Fitting a helical minibinder to the strands of pyridoxamine 5'-phosphate oxidase

A helix lying across β-strands has to match a surface where greasy side chains alternate with hydroxyls, charges and exposed backbone. Covering the greasy parts sheds water, but any polar group buried along the way needs a new partner. That is the problem posed by this site on pyridoxamine 5'-phosphate oxidase from Streptomyces.

The target sequence is: MTVQPLPPVPGTRMVELDRRESLRLLMRVSMGRVGFTHQALPVIRPVNHLVNDDGDIVIRTHAGAALLATTSASEVVVYEADQIDEATHTGWSVMVTGTASRVTDPLTLARYRTELTPWINTEMEHVVRIRADFVTGYRLETTAV

The starting binder, 69 residues long, is: GLEDSFEENVRELMDALGMSREDAAKEVREMIDWVRRKFPGKSPEQQEAALRTLVALKAIYLSHLKLFR

Structure prediction before any mutation:
């Protein structure tokens, strides 16, 4: 490693994305991670997701009881997904912040269970909706100088 | 209340992210309005904690992404 970063000629820059582009990028991947607090402990869980017609995040998780308790405790929930090329350090990251609720409508529940293919097969999963109340997204781009 | 920490939260976004005061203030105002709407029956302490969480998440998350520069 040389004397970096003075001055790295090719670099990257962050370009903030608006809500629409951020949600569109989330639709391009099927996995992310949900973050929440359970009994004062931070918890991060990788999960499969989809983005529904309202722009909210829908996940299947066995941590659903703990995640759903955050709504009763006035707790904020986050969801993050990204796609970053390790070689070029370009790509994007999107963070969704809001509150969680259980999906209970039987027809909707059946559809989401079909569309969400779990990486870990477990019988104790909940289908949870995370409201996309705040969406923050960034693209990492190569500076062409 | 939520307004008591307004300036401190604005300064945190400015310091962490390089946001203009105008942009940071707009974002903190949106967060305050959201907390009031989503948690209207919660104690002032609970509302404050939610606000601090929103501000901290944005500040930490975006600062972390700058490591890929």
């Amino acid at each position: 490693m040389t004397v970096q970063p003075l001055p790295p000629v090719p670099g990257t820059r962050m370009v903030e994305l608006d809500r629409r582009e951020s949600l569109r990028l989330l639709m391009r991947v099927s996995m992310g991670r949900v973050g929440f607090t359970h009994q004062a402990l931070p918890v991060i869980r990788p999960v499969n997701h989809l983005v529904n017609d309202d722009g909210d995040i829908v996940i299947r998780t066995h941590a659903g009881a703990a995640l759903l308790a955050t709504t009763s405790a006035s707790e904020v929930v986050v969801y993050e997904a990204d796609q970053i090329d390790e070689a070029t350090h370009t790509g994007w990251s999107v963070m969704v912040t809001g509150t969680a609720s259980r999906v209970t409508d039987p027809l909707t529940l059946a559809r989401y269970r079909t569309e969400l293919t779990p990486w870990i097969n477990t019988e104790m999963e909940h289908v949870v909706r995370i409201r996309a109340d705040f969406v923050t997204g960034y693209r990492l781009e190569t500076t062409a100088v | 209340g939520l307004e008591d920490s307004f300036e401190e939260n604005v300064r945190e976004l400015m310091d962490a992210l390089g946001m203009s005061r105008e942009d940071a203030a707009k974002e903190v105002r949106e967060m305050i309005d959201w907390v009031r709407r989503k948690f209207p029956g919660k104690s002032p302490e609970q509302q404050e904690a939610a606000l601090r969480t929103l501000v901290a998440l944005k500040a930490i998350y975006l600062s972390h992404l700058k490591l890929f520069r």

All structures and outcomes here are computed predictions, with no affinity measurements behind them. Each mutant is made from, and compared with, the best design so far, called the reference. The starting binder, which meets the target through its second and third helices and the loop between them, is the first reference.

Q: Would you expect Y61W to loosen this binder's hold on the target?

A: Yes, the predicted hold is far looser. Tyr61, in helix 3, hydrogen-bonds to the target's Ser93 and to the backbone of Ser93 and Val94, while resting against Met95 and Thr136. Tryptophan is larger and lacks the hydroxyl, so it may not fit this arrangement. The mutant has no reliable docked structure in which to check.

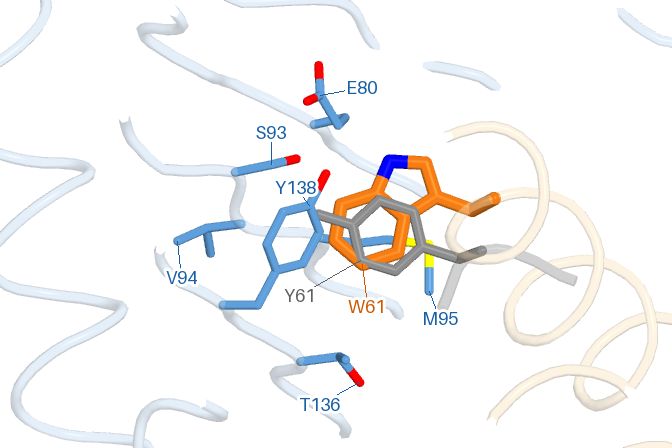
Y61W near target Ser93, Val94, Met95 and Thr136, with the old side chain gray, the new one orange and target residues blue. These views use one predicted model apiece and draw its polar contacts as dashes; a bond that most other predictions lack is treated as absent in the text.

Q: Would L65M tighten or loosen the grip on the target?

A: Neither, by prediction. Leu65 in helix 3 lies against the target's Met14, Ser93 and Tyr138. Methionine keeps Met14 and Tyr138 but gives up Ser93, and the binder's Lys66 slips off Met14. One medium-sized hydrophobic chain apparently serves about as well as the other. The reference keeps leucine.

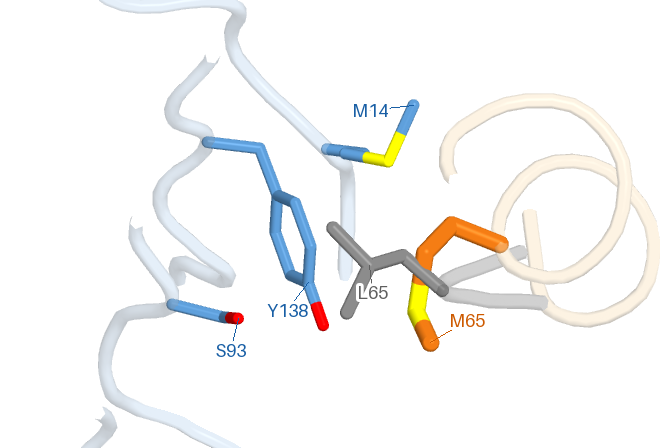
L65M beside target Met14, Ser93 and Tyr138.

Q: Does K58L compromise binding?

A: Yes, predicted binding is compromised. Lys58 in helix 3 forms a salt bridge with the target's Glu16, which leucine cannot do. Losing that pairing is a plausible cause, although the mutant cannot be placed on the target with confidence.

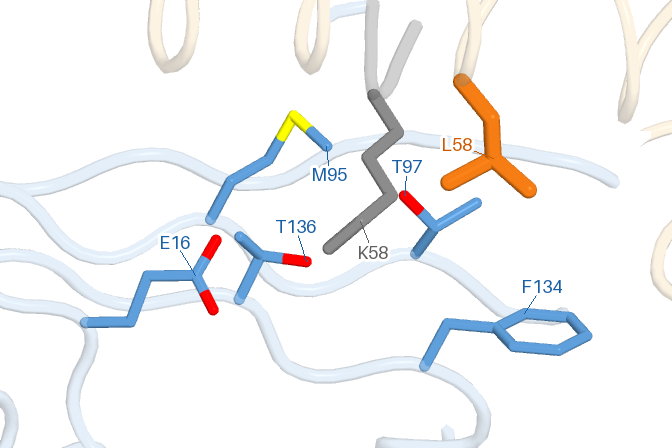
K58L among target Glu16, Met95, Thr97, Phe134 and Thr136.

Q: Is the K38D mutant an improvement over the reference?

A: No, it is predicted to be a large step backward. The binder's Lys38, in helix 2, sits near the target's Arg131, so reversing its charge looks attractive. But the target's Asp133 is also nearby and could repel an aspartate. That remains an inference, since no dependable complex emerges.

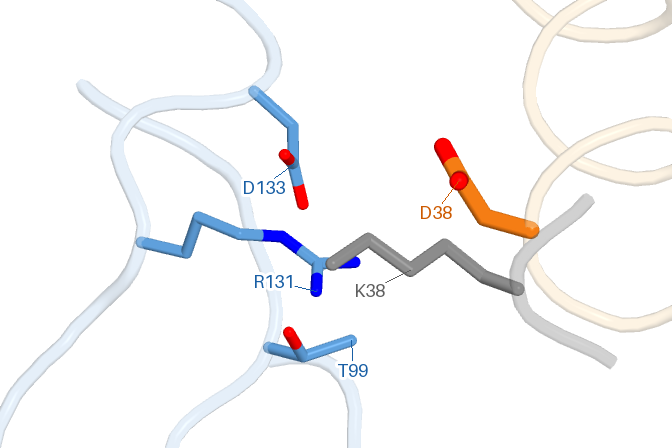
K38D near target Thr99, Arg131 and Asp133.

Q: What do K42A, Y61W and K66R together do to affinity?

A: Predicted affinity decreases sharply. In the reference, loop residue Lys42 hydrogen-bonds to the backbone of the target's Ser72 and touches Ser74, while Lys66 in helix 3 leans on the target's Met14. Alanine cannot make that side-chain bond, and the mutant's placement is uncertain. Y61W fares about as poorly alone, so this says little about its companions.

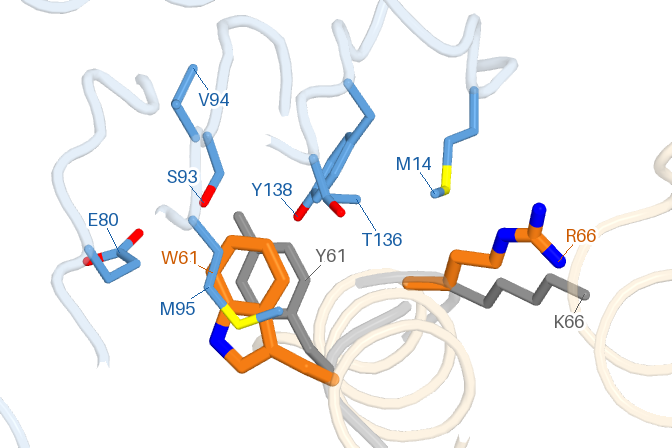
Y61W and K66R with target Met14, Ser93, Met95 and Tyr138.

Q: Would you expect E27M, L65N and F68L to loosen the hold?

A: Yes, the modelled hold loosens greatly. E27M removes a helix 2 charge near the target's like-charged Glu16, and F68L shrinks a helix 3 residue that only grazes the target's His89. L65N puts a polar amide where leucine covers the target's Met14 and Tyr138. That seems the likeliest cost, but with no convincing complex the substitutions cannot be separated.

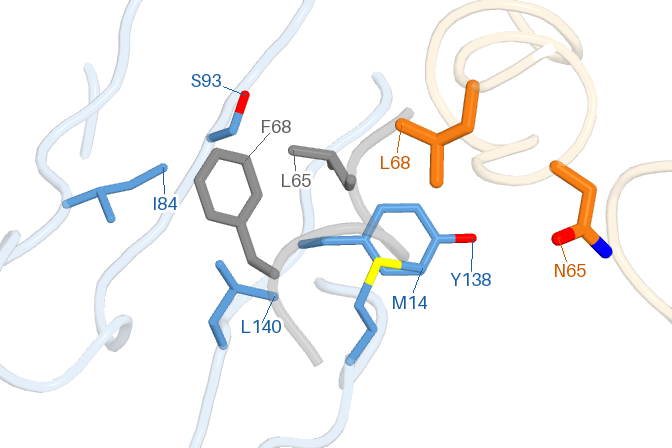
L65N and F68L, laid onto the earlier design's pose, near target Met14, Ile84, Tyr138 and Leu140.

Q: Would L57M, Y61E and L65N tighten or loosen the grip?

A: They are predicted to loosen it. All lie in helix 3, where Leu57 just brushes the target's Val76, Met95 and Thr97. Glutamate at 61 and asparagine at 65 replace a ring and a hydrophobic chain with groups that prefer water, which may discourage burial against the strands. Here too the binding geometry is unresolved.

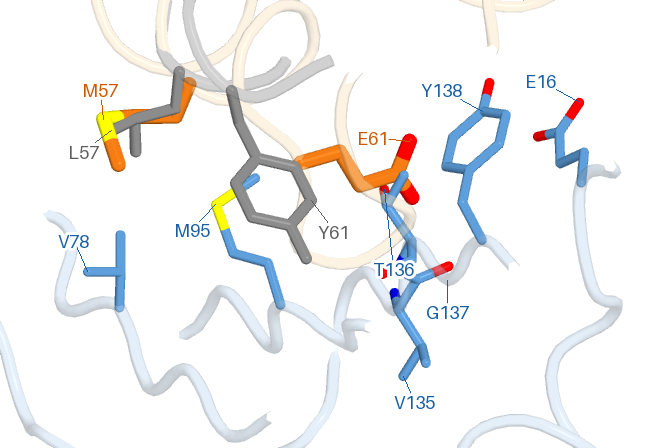
Y61E and L57M, laid onto the earlier design's pose, near target Val78, Met95, Thr136 and Tyr138.

Q: Do M31Y, L54M and L57F compromise binding?

A: They don't; predicted binding strengthens, and this mutant becomes the reference. Tyr31 in helix 2 keeps methionine's contact with the target's Phe134, and Met54 in helix 3 keeps leucine's contacts with Val76, Thr97 and Phe134. Phe57 changes partners, settling onto the target's Gly35, Phe36 and Val78. Glycine leaves room for a flat ring, so this is an appealing explanation, though no mutant isolates it.

The rest of the binder adjusts. Phe39 gains the target's Val76, Lys42 leaves Ser74, Glu27 no longer sits close to Glu16, and Lys58 loses its salt bridge with that same target residue.

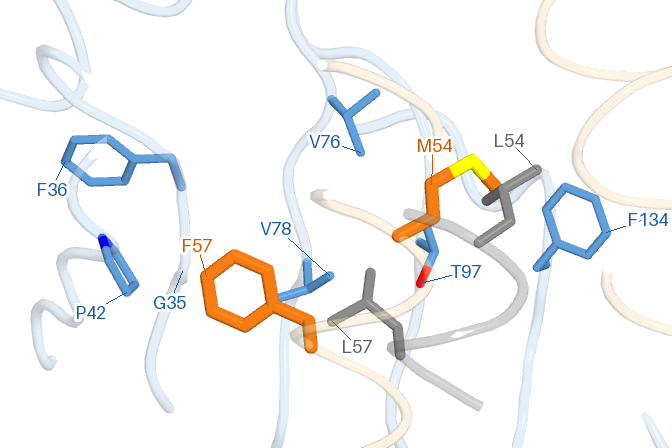
L54M and L57F among target Gly35, Phe36, Val76, Val78, Thr97 and Phe134.

Q: Is Y61W, made on this new reference, an improvement?

A: Yes, a large predicted improvement, and it is carried forward. Tyr61 here touches the target's Glu80, Ser93 and Met95 and still bonds to the strand backbone. Tryptophan gives up Glu80 and the backbone bonds, retains a hydrogen bond to Ser93, and spreads across Ser93, Val94, Met95, Thr136 and Tyr138. The binder's Lys58 gains a hydrogen bond to the target's Thr136, and its Arg69 reaches Met14.

The same substitution is very costly in the starting design. Presumably the changes at 31, 54 and 57 seat the helix so that the broader ring fits. A side chain's worth depends on its neighbours.

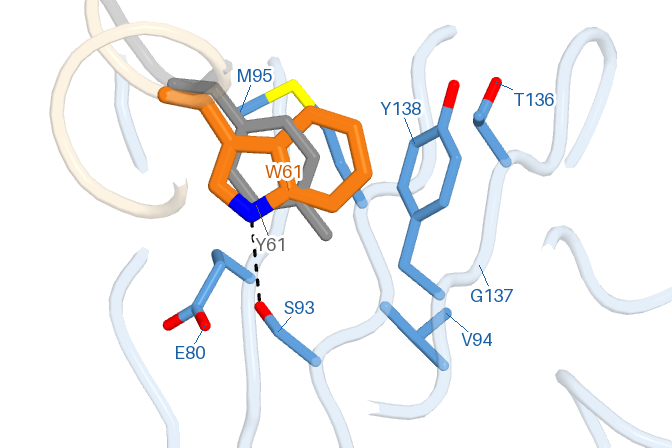
Y61W with target Glu80, Ser93, Val94, Met95, Thr136 and Tyr138.

Q: How do Y31E, A49V and F68E affect affinity?

A: Computed affinity falls steeply. Phe68 in the reference nestles against the target's Ile84, His89 and Leu140, with backbone hydrogen bonds to Thr12 and His89. Glutamate keeps only the backbone bond to His89. Glu31 still touches the target's Phe134, while Val49 in helix 3 skims Ser74. The binder's Trp34 also loses its contact with Thr99 and its bond to Asp133, and Lys58 its bond to Thr136. Trading rings for charges beside hydrophobic surface probably contributes, though the shares are unknown.

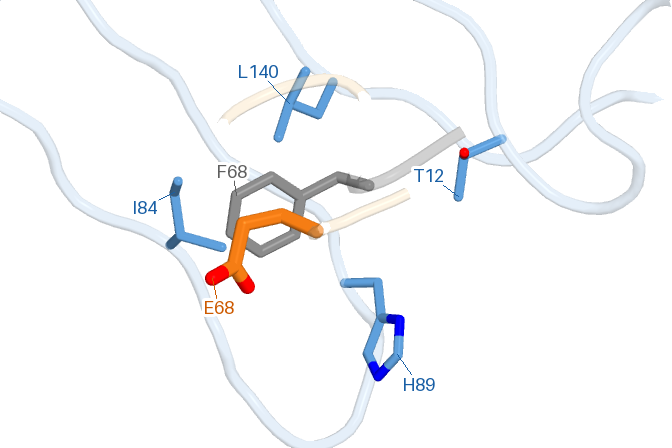
F68E beside target Thr12, Ile84, His89 and Leu140.

Q: Would you expect R69L to loosen the hold?

A: Yes, it loosens in the prediction. The binder's terminal Arg69 touches the target's Met14, and leucine adds Thr12 and Arg13. Elsewhere, Lys42 gains a bond to the target's Ser74, and Leu65 reaches Leu140. However, Lys58 loses its hydrogen bond to the target's Thr136, and the Phe68 backbone its bond to Thr12. Those losses may outweigh the extra packing.

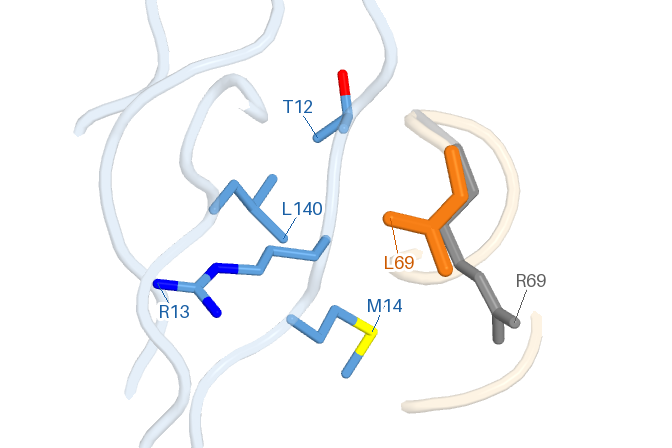
R69L near target Thr12, Arg13, Met14 and Leu140.

Q: Would K38V, W61S and L62S tighten or loosen the grip?

A: They loosen the predicted grip severely, leaving no trustworthy complex. In this reference Lys38 forms a salt bridge with the target's Asp133, and Leu62 in helix 3 rests on Tyr138. Valine cannot pair with an acid, and serines are too small to cover what Trp61 and Leu62 cover. Any of these losses could matter.

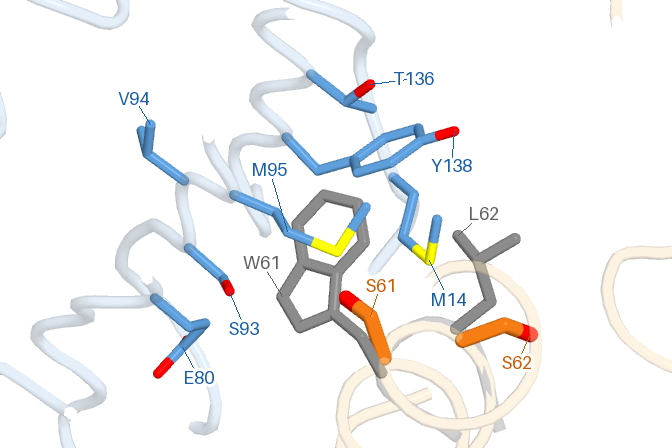
W61S and L62S with target Ser93, Val94, Met95, Thr136 and Tyr138.

Q: Do F39L, A49S and M54L compromise binding?

A: Yes, predicted binding suffers badly. Loop residue Phe39 lies on the target's Glu75, Val76 and Thr99, whereas leucine makes only glancing contact with Ser74 and Val76. Leu54 keeps the target's Val76 and Thr97 but misses Phe134, and Lys58 loses its bond to Thr136. Neither alanine nor serine at 49 makes steady contact. Thinner packing around the target's Val76 is a reasonable explanation.

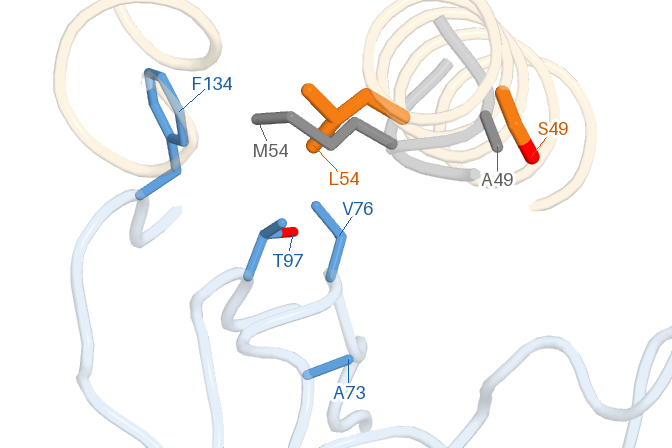
M54L and A49S near target Ala73, Val76, Thr97 and Phe134.

Q: Is the mutant combining A56L, K58M and R69L an improvement?

A: No, it is predicted to be on par, and the reference stands. Leu56 in helix 3 reaches the target's Pro42, where alanine has no steady partner. Met58 trades the target's Thr136 for Met95. Leu69 again covers Thr12, Arg13 and Met14, and the Phe68 backbone again loses Thr12. The binder's Lys42 gains a salt bridge with the target's Glu75. Since R69L alone is unfavourable, something here seems to compensate.

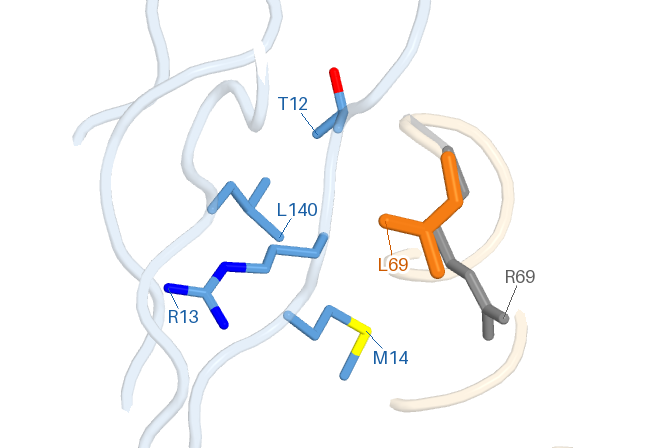
R69L with target Thr12, Arg13, Met14 and Leu140.

Q: What does K58M alone do to affinity?

A: Predicted affinity decreases. Lys58 both lies against the target's Thr136 and hydrogen-bonds to it. Methionine has similar reach but no donor, and moves to Met95, apparently a poor exchange. This makes A56L a candidate for the compensation in the previous mutant, though it is never tested alone.

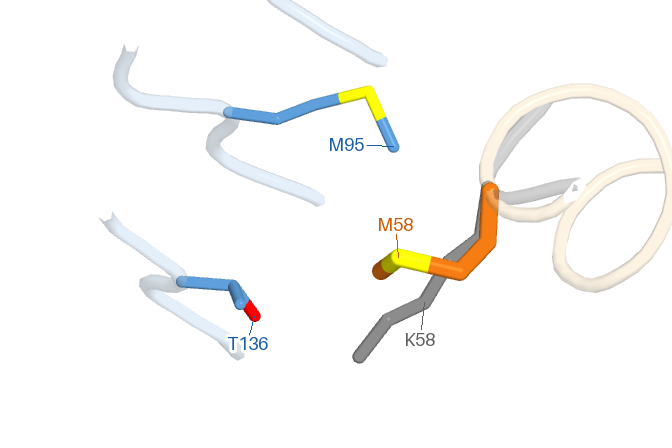
K58M beside target Met95 and Thr136.

Q: Would you expect K58G to loosen the hold?

A: Yes, and by a wide predicted margin. Glycine loses the target's Thr136 and scarcely meets Met95, while the binder's Trp34 loses its bond to Asp133. Glycine offers neither a donor nor a chain to pack, and it tends to destabilize helices, which may explain why it fares worse than methionine.

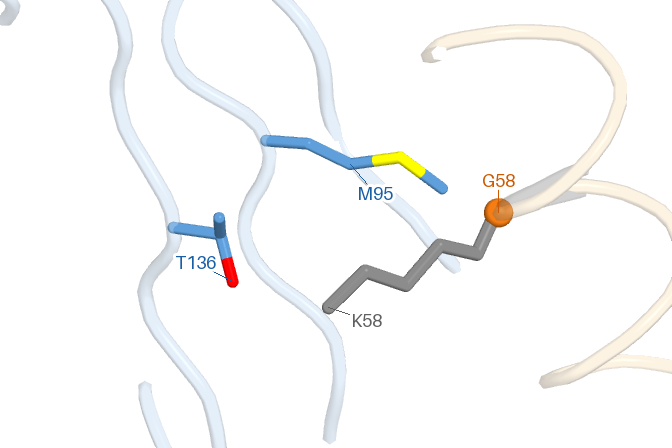
K58G beside target Met95 and Thr136.

Q: Would M54L, W61Y and R69Q tighten or loosen the grip?

A: They are predicted to loosen it greatly. Tyr61 recovers the backbone bonds to the target's Ser93 and Val94 but does not reach Tyr138. Leu54 keeps only the target's Val76, and Gln69 stays on Met14. The binder's Thr53 loses a hydrogen bond to the target's Thr37, and Phe57 leaves Gly35 and Phe36. The direction agrees with the earlier gain from tryptophan, and suggests that these helix 3 residues pack cooperatively.

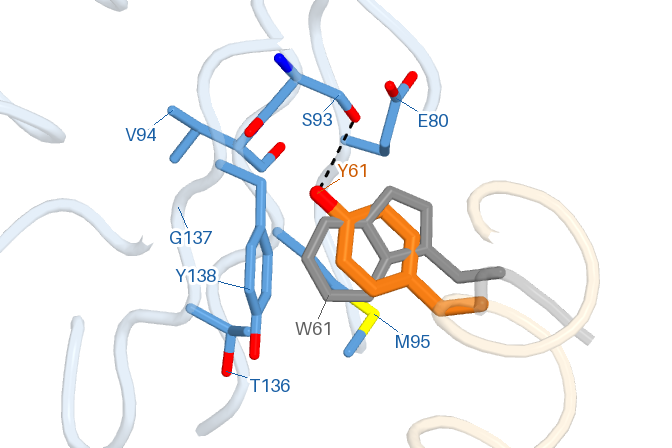
W61Y with target Glu80, Ser93, Val94, Met95, Thr136 and Tyr138.

The best design overall carries M31Y, L54M, L57F and Y61W. It is predicted to bind far better than the start, with a confidently modelled interface.

Its sequence is: GLEDSFEENVRELMDALGMSREDAAKEVREYIDWVRRKFPGKSPEQQEAALRTMVAFKAIWLSHLKLFR

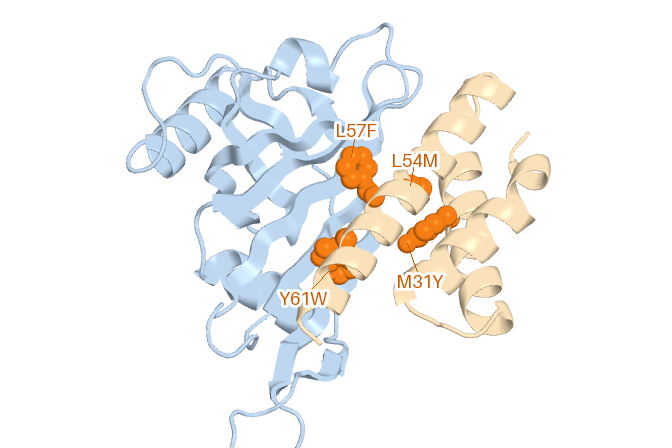
The whole final complex, with the target pale blue, the binder pale orange and the side chains that differ from the start as orange spheres.

The predictions favor a broad aromatic and hydrophobic face on this target, held by well-placed polar groups. In the binder's helix 3, that means Phe57 over the target's Gly35 and Phe36, Met54 reaching from Val76 to Phe134, and Trp61 across Ser93, Met95 and Tyr138. Tryptophan is favored only once the changes at 31, 54 and 57 are present. Further along, Leu62 and either leucine or methionine at 65 cover the target's Tyr138, and Phe68 meets Ile84 and Leu140. The binder's Tyr31, Trp34 and Phe39 cover the target's Phe134, Thr99 and Val76, although their individual worth is untested.

Among the binder's polar residues, the predictions favor lysine at 58, bonding to the target's Thr136, and lysine at 38, paired with Asp133. They prefer Arg69 to leucine as a single change. They disfavor an acid at 38, glycine at 58, and combinations that shrink the aromatic residues or put small polar or charged groups on the hydrophobic face. Added packing is not reliably a predicted gain when it costs existing hydrogen bonds.